User: The target is the universal stress protein from Pseudohalioglobus lutimaris.

Target sequence: MISVNILAAIDFSDATNRLVPAITQFSKAHDAKVWLIHVAEEEPPGGFEVHSTTLRDAVAETYRDEHKRLQELAKELRDQKIDATALLIRGPAAETILQEAERLDTGAIIIGSHGHGALHDVLMGSTGSSVLRQSHCPVVVVPIRG

Starting minibinder: MNILFFVWLSFPSPDNMEERYEKYEKIFKTVIGFLEKLVKENPGNEEYKRYLEYTKKQFEEFKREFEEYKERKR

Predicted complex (target, then binder):
């Protein structure tokens, strides 16, 4: 039996809550290793204005909060006996997801979509659309309904 | 709750295709299995049928590309 790594993209939108059951079902079918990836914004607009102590503290706190939330999702999966690891990475979202999929030699990327799934590119945000167009591995899409 | 999946693949990697074929094949078969169950349990749902046919089409394209790859690497 071939072991499969899965890279699941998490953006902490309303879609996140609907992705966890899908990740669970898919991972159990493969006895798969799951990587939960969230790509954090590298810098606020302007970039060089991050010298403010107040702004730096707010950005650092947001990053810690996202890291904690991602770890909590990974723990939720591990409580269900799924081998899950959190990846919080700063960078451009689609490029980072694609690079990590290649680095981890994943069998699939899992993403959520709105509405019609495979019918229209407009169903995805800019990150999702870029991943669909450029991925060298299968992208498992979970259409999420309101 | 019914969970709907489908598979999209735009750029299969031509390098290392022999190494990757079996795990990608497994992904397609799993999703097709999920969709077949949804269609069987919801025979009036045309949307589930369309996702099943779409994913099967993607799988056939994937298999054809691998056969072409093997012919070039013979």
């Amino acid at each position: 039996m071939i072991s499969v790594n899965i890279l699941a993209a998490i953006d902490f939108s309303d879609a996140t809550n609907r992705l966890v059951p899908a990740i669970t079902q898919f991972s159990k079918a493969h006895d798969a290793k799951v990587w939960l990836i969230h790509v954090a914004e590298e810098e606020p607009p302007g970039g060089f204005e991050v010298h403010s102590t107040t702004l730096r503290d707010a950005v650092a706190e947001t990053y810690r909060d996202e890291h904690k939330r991602l770890q909590e999702l990974a723990k939720e999966l591990r409580d269900q006996k799924i081998d899950a690891t959190a990846l919080l990475i700063r960078g451009p979202a689609a490029e980072t997801i694609l690079q990590e999929a290649e680095r981890l030699d994943t069998g699939a990327i899992i993403i959520g979509s709105h509405g019609h799934g495979a019918l229209h590119d407009v169903l995805m945000g800019s990150t999702g659309s870029s991943v669909l167009r450029q991925s060298h591995c299968p992208v498992v899409v979970v259409p999420i309904r309101g | 709750m019914n969970i709907l999946f489908f598979v999209w693949l735009s750029f299969p990697s031509p390098d290392n295709m022999e190494e990757r074929y079996e795990k990608y094949e497994k992904i397609f078969k799993t999703v097709i299995g999920f969709l077949e169950k949804l269609v069987k349990e919801n025979p009036g749902n045309e949307e589930y049928k369309r996702y099943l046919e779409y994913t099967k089409k993607q799988f056939e394209e994937f298999k054809r590309e691998f056969e072409e790859y093997k012919e070039r690497k013979r």

Model: The structures and binding effects here are computed, and only experiments could confirm them.

User: What does the binder change Leu4→Ile/Trp8→Phe/Leu9→Pro/Phe34→Tyr do?

Model: Predicted affinity decreases sharply. Binder Trp8 lay against target Leu132 and paired its backbone with Val139; Phe8 only grazes Pro138. Pro9 loses leucine's contacts with target Cys137 and Pro138. Proline lacks a backbone NH and may disturb the neighboring strand, though the other changes could contribute.

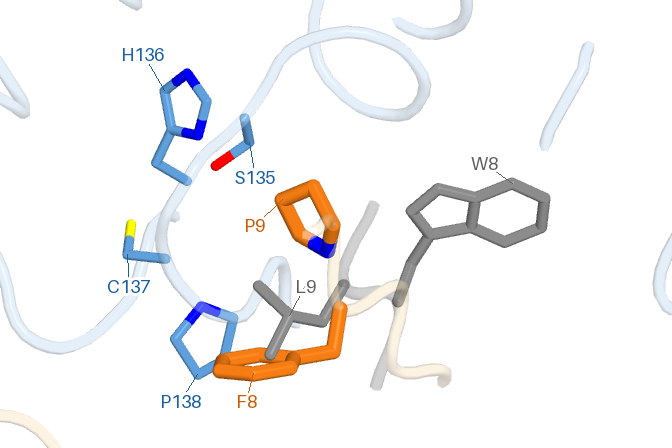
Trp8→Phe/Leu9→Pro near target Cys137 and Pro138, with the old binder overlaid on the new pose, old side chains gray, new ones orange and target residues blue. These views use one predicted model apiece and draw its polar contacts as dashes; a bond that most other predictions lack is treated as absent in the text.

User: What about Ile3→Trp/Ser10→Gln/Arg20→Gln/Phe34→Lys?

Model: There is a large decrease in predicted affinity, and the binder cannot be placed reliably. Binder Arg20 had formed salt bridges with target Glu102 and Asp105, which neutral glutamine cannot do. Lysine also seems ill suited to replace Phe34's ring against target Phe26 and Ala29.

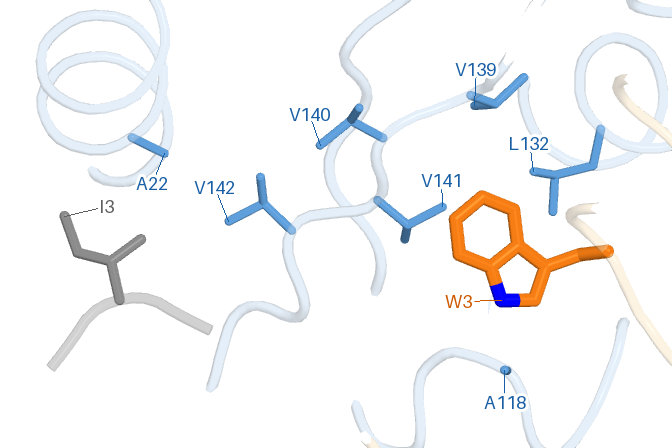
Ile3→Trp overlaid on the earlier pose, with target Ala22 and Val140.

User: And Leu4→Asp/Phe5→Tyr/Lys23→Leu/Phe28→Asp?

Model: Predicted affinity again decreases steeply, with no dependable pose. Binder Leu4 had rested on target Pro143, and Lys23 had paired with target Asp105. Adding acids at hydrophobic positions while removing that salt bridge is plausibly costly.

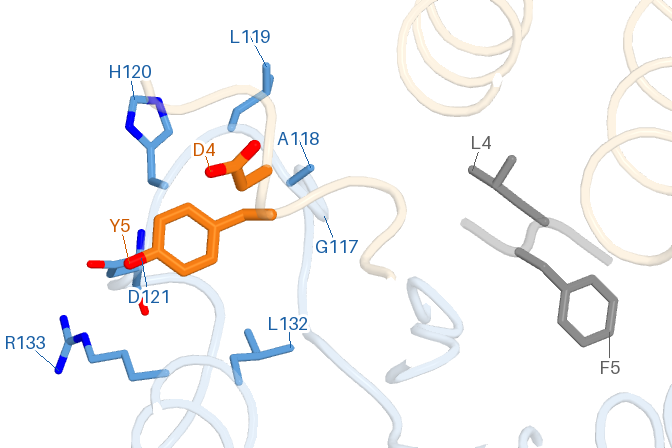
Phe5→Tyr/Leu4→Asp overlaid on the earlier pose, with target Leu119 and Leu132.

User: How does Lys26→Ile/Glu47→Met/Tyr51→Lys fare?

Model: Predicted affinity decreases. Binder Ile26 and Met47 find contacts at target His30 and His116, but give up a hydrogen bond to Ile2 and a salt bridge with Arg145, respectively. Lys51 loses tyrosine's contacts with target Gly117 and Pro143. The gains apparently fail to cover the losses.

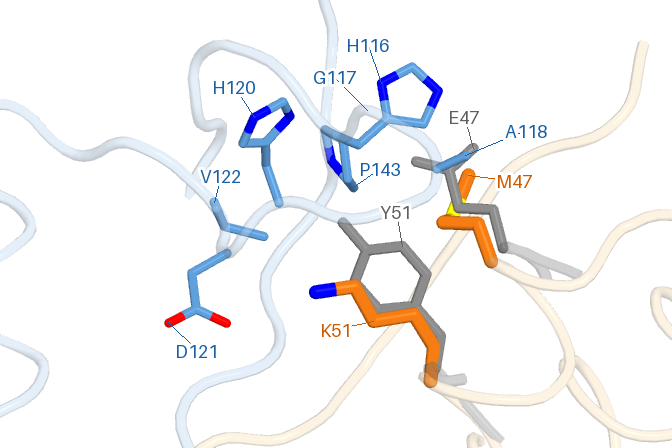
Tyr51→Lys/Glu47→Met near target His116, Gly117 and Pro143.

User: What happens with Leu9→Phe/Ser13→Gln/Phe34→Thr/Tyr51→Gly?

Model: The round brings a steep decrease in predicted affinity. Without rings at 34 and 51, the binder loses contact with target Phe26, Ala29 and Pro143. Phe9 only skims target Cys137, and binder Phe5 slips off Gln25 and Phe26, suggesting widespread loosening.

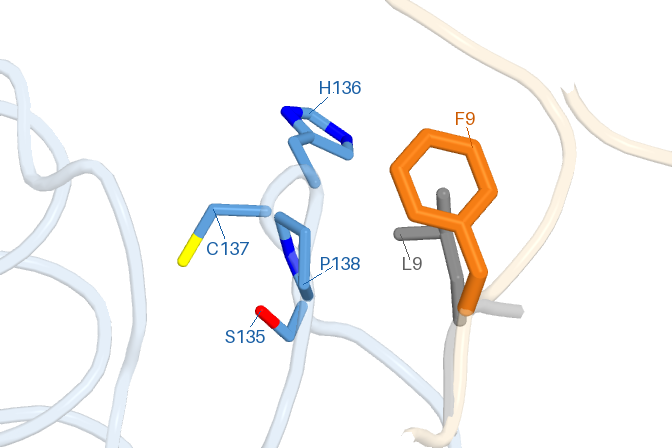
Leu9→Phe beside target His136, Cys137 and Pro138.

User: And Leu9→Trp/Lys23→Arg/Tyr51→Phe?

Model: Predicted affinity is essentially unchanged, so the baseline stays. Binder Trp9 still covers target Cys137 and Pro138, and Arg23 preserves the Asp105 salt bridge. Phe51 loses the hydrogen bond to target Gly117 but meets Ala118, Leu119 and Val122, which may compensate.

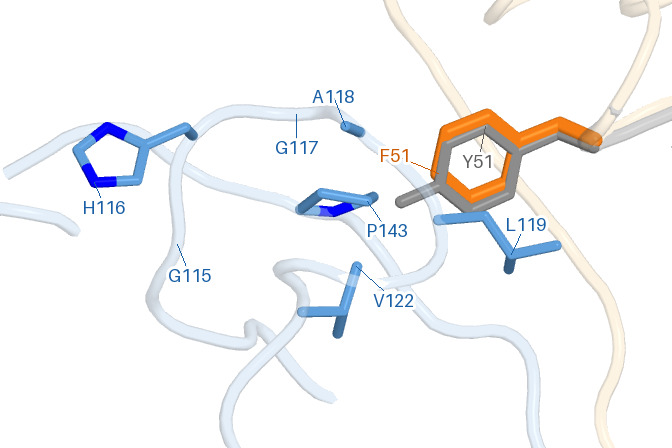
Tyr51→Phe among target Gly117, Leu119, Val122 and Pro143.

User: What does Phe6→Thr/Glu22→Tyr/Ile27→His/Thr30→His give?

Model: A large decrease in predicted affinity, without a trustworthy pose. Binder Ile27 had nestled among target Phe26, Ala108 and Pro138, a largely nonpolar patch that probably suits histidine poorly. The round also removes Phe6's ring from target Val141 and Pro143, and replaces Thr30, which hydrogen-bonded to target His30.

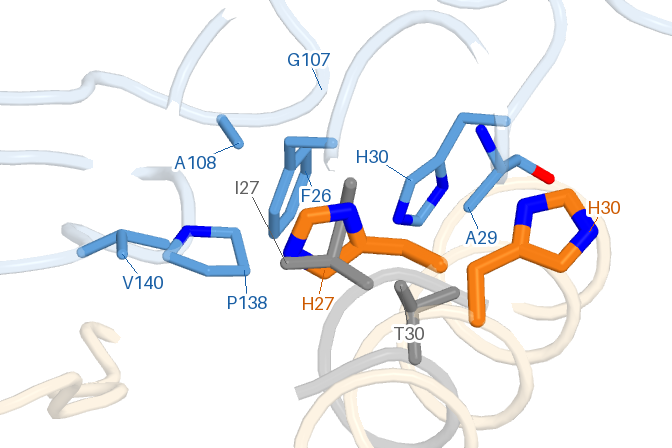
Ile27→His/Thr30→His near target Phe26, His30 and Pro138.

User: How about Leu4→Val/Phe6→Tyr/Trp8→Tyr/Ser13→Ile?

Model: Predicted affinity increases, and this becomes the baseline. Both binder tyrosines keep the strand's backbone pairing with target Val141 and Val139. Tyr6 adds contact with target Leu119 and a hydrogen bond to the His120 backbone, while Tyr8 reaches His120 as well as Leu132. Val4 stays on target Pro143, and Ile13 lets go of His136. The tyrosines are plausible contributors, but neither is tested alone.

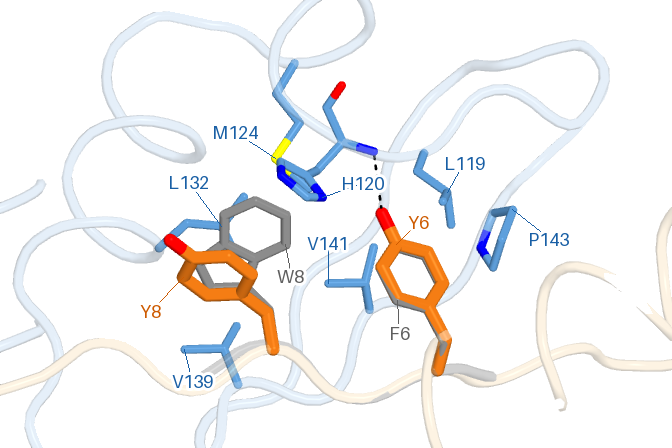
Phe6→Tyr/Trp8→Tyr near target Leu119, His120, Val139 and Val141.

User: From there, what about Tyr6→Thr/Phe34→Tyr/Glu47→Asp/Tyr54→Phe?

Model: This time predicted affinity decreases. Binder Thr6 still pairs with target Val141 but no longer reaches Leu119, His120 or Pro143, suggesting that the ring matters too. The shorter Asp47 loses the salt bridge with target Arg145, Tyr34 retains only Gln25, and Phe54 trades Leu119 for Ala118.

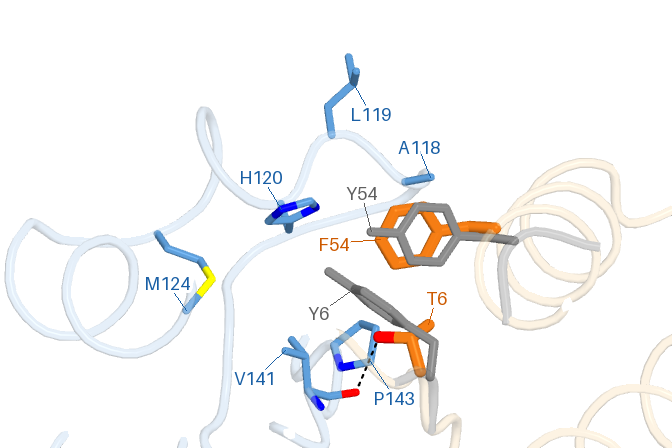
Tyr6→Thr/Tyr54→Phe near target Leu119, His120 and Val141.

User: And Tyr24→Gln/Lys26→Leu/Tyr54→Met?

Model: Predicted affinity decreases substantially. Binder Gln24 hydrogen-bonds to the target's His136 backbone but loses tyrosine's contacts with Gly107 and Cys137. Leu26 cannot hydrogen-bond to target Ile2 as lysine did, and Met54 leaves Leu119 and His120. Flexible side chains may cover these surfaces less well than rings.

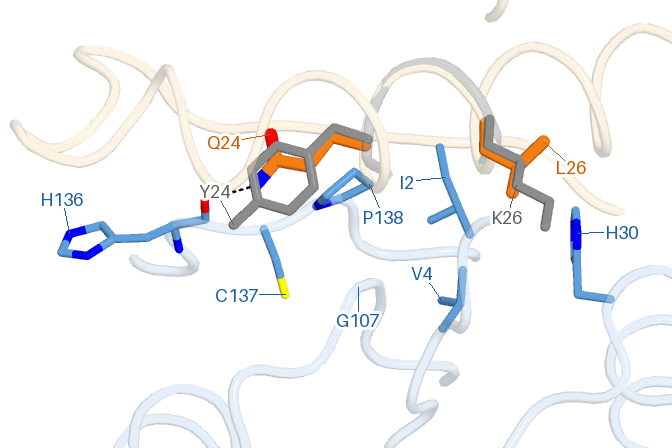
Tyr24→Gln/Lys26→Leu near target Ile2, His136 and Pro138.

User: What comes of Val4→Trp/Phe5→Trp/Phe34→Arg/Glu47→Tyr?

Model: A sharp decrease in predicted affinity. The tryptophans keep their predecessors' partners, but binder Arg34 exchanges packing against target Phe26 and Ala29 for a hydrogen bond to Gln25. Tyr47 touches target Arg145 without a salt bridge. Binder Val31 also leaves target Phe26 and Val140, perhaps because added bulk displaces its helix.

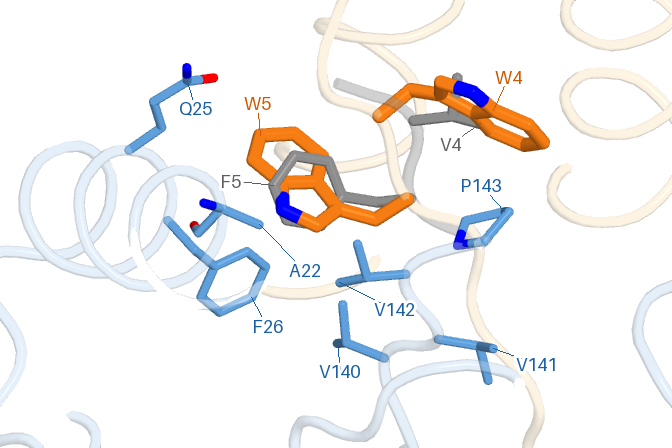
Phe5→Trp/Val4→Trp near target Phe26, Val140 and Pro143.

User: What about Phe5→Tyr/Val7→Leu/Ser10→Ala/Lys26→Leu?

Model: Predicted affinity decreases greatly, and the binder's placement becomes uncertain. Its Val7 had touched target Pro138, while Ser10 and Lys26 had hydrogen-bonded to the backbone at Arg133 and Ile2. Leucine favors strands less than valine does, but the old contacts do not single out a cause.

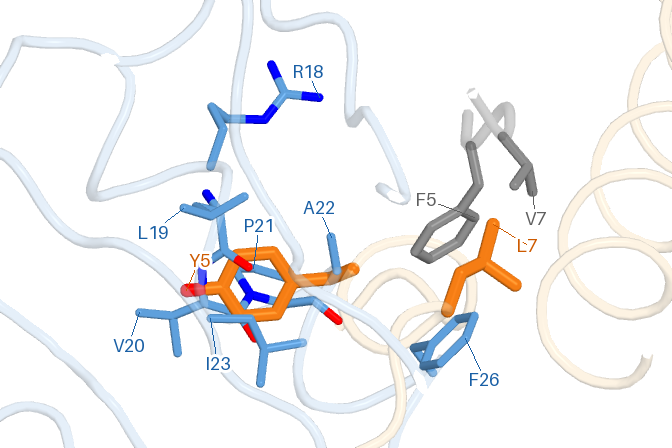
Phe5→Tyr/Val7→Leu overlaid on the earlier pose, with target Ala22 and Phe26.

User: And Met1→Asn/Tyr6→Lys/Tyr24→Glu/Tyr51→Val?

Model: Predicted affinity decreases heavily, with no credible pose. The binder's Tyr6 and Tyr51 had both covered target Leu119 and Pro143, and Tyr24 had covered Cys137 and Pro138. Charged or smaller replacements probably serve these nonpolar surfaces badly.

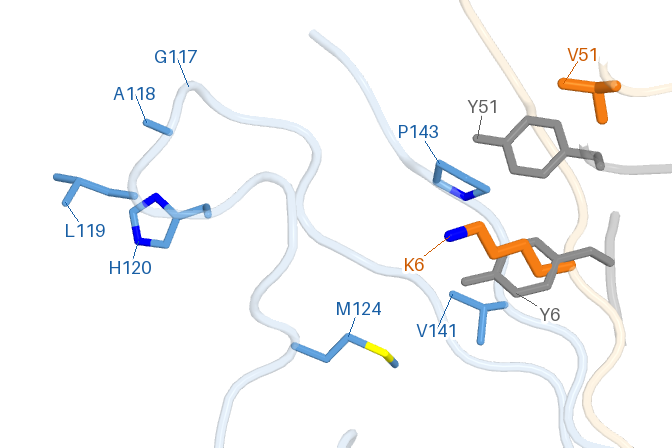
Tyr6→Lys/Tyr51→Val near target Leu119, His120 and Pro143.

User: How does Tyr24→Ala/Ile27→Leu/Phe28→Trp/Tyr54→Asn do?

Model: The decrease in predicted affinity is large. Binder Leu27 remains among target Phe26, His30 and Ala108, but Ala24 only brushes Pro138 and Trp28 makes no lasting contact. Asn54 hydrogen-bonds to target His120 while losing Leu119. As before, removing the rings at 24 and 54 may be costly.

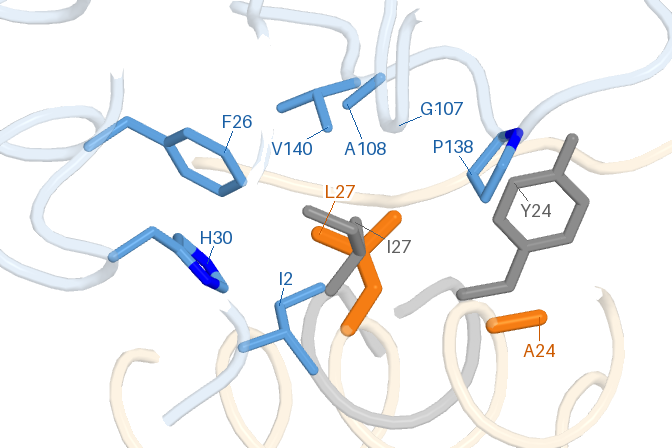
Ile27→Leu/Tyr24→Ala near target Phe26, Gly107 and Pro138.

User: What does Met1→Ser/Ser10→Pro/Glu22→Pro do?

Model: Predicted affinity increases, making this the new baseline. Binder Pro10 replaces serine's hydrogen bond to target Arg133 with packing against Arg133 and Ser135. Pro22 touches target Ile2, as glutamate did, and Ser1 stays clear of the target. The prolines might stiffen the binder in a useful shape, but the contacts alone explain little.

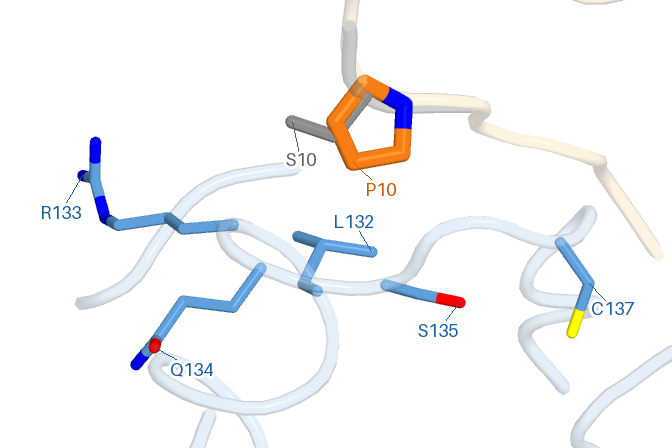
Ser10→Pro beside target Arg133 and Ser135.

User: And Phe5→Tyr/Phe11→Lys/Phe34→Tyr?

Model: Predicted affinity holds about level, and the baseline is kept. Binder Tyr5 retains most of phenylalanine's packing and adds hydrogen bonds to target Ala22 and Gln25, while Tyr34 loses Phe26 and Ala29. Position 11 has no persistent contact either way. Tyr5 is tolerated here, so it may not explain the decreases in earlier rounds that included it.

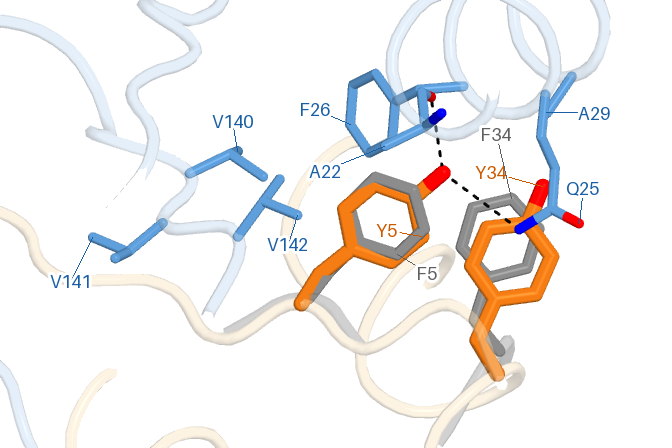
Phe5→Tyr/Phe34→Tyr near target Ala22, Gln25 and Phe26.

User: Which design is best overall?

Model: The current baseline, which carries Leu4→Val/Phe6→Tyr/Trp8→Tyr/Ser13→Ile and Met1→Ser/Ser10→Pro/Glu22→Pro. Its predicted affinity exceeds that of the start, and its interface is modelled with confidence.

Final sequence: SNIVFYVYLPFPIPDNMEERYPKYEKIFKTVIGFLEKLVKENPGNEEYKRYLEYTKKQFEEFKREFEEYKERKR

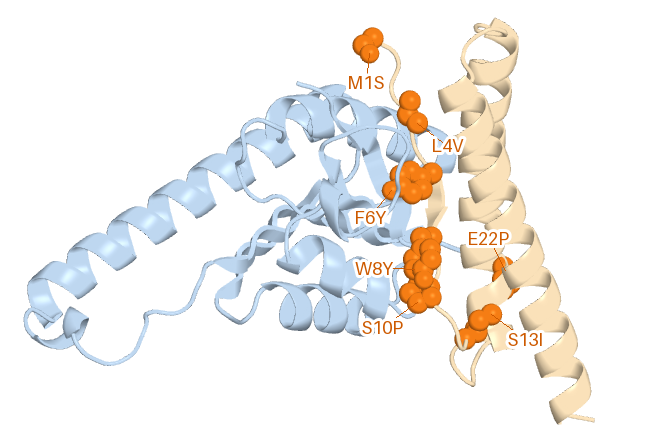
The whole final complex, with the target pale blue, the binder pale orange and side chains that differ from the start as orange spheres.

User: So what does this target want from a binder?

Model: The predictions favor a binder strand whose positions 6 and 8 pair with the backbone of target Val141 and Val139, with tyrosines reaching Leu119 and Leu132. They also favor hydrophobic coverage around target Phe26, Pro138 and Val140, supplied by binder Phe5, Val7, Leu9, Tyr24, Ile27, Val31 and Phe34. Rings at binder 51 and 54 cover target Pro143 and Leu119. Positive side chains at binder 20 and 23 complement target Glu102 and Asp105, and prolines fit at 10 and 22.

The predictions disfavor designs that replace the interface rings with small or charged residues, put polar groups at binder 27, introduce proline at 9, or trade broad packing for a lone hydrogen bond. Because every round combines changes, these preferences for individual positions remain inferences.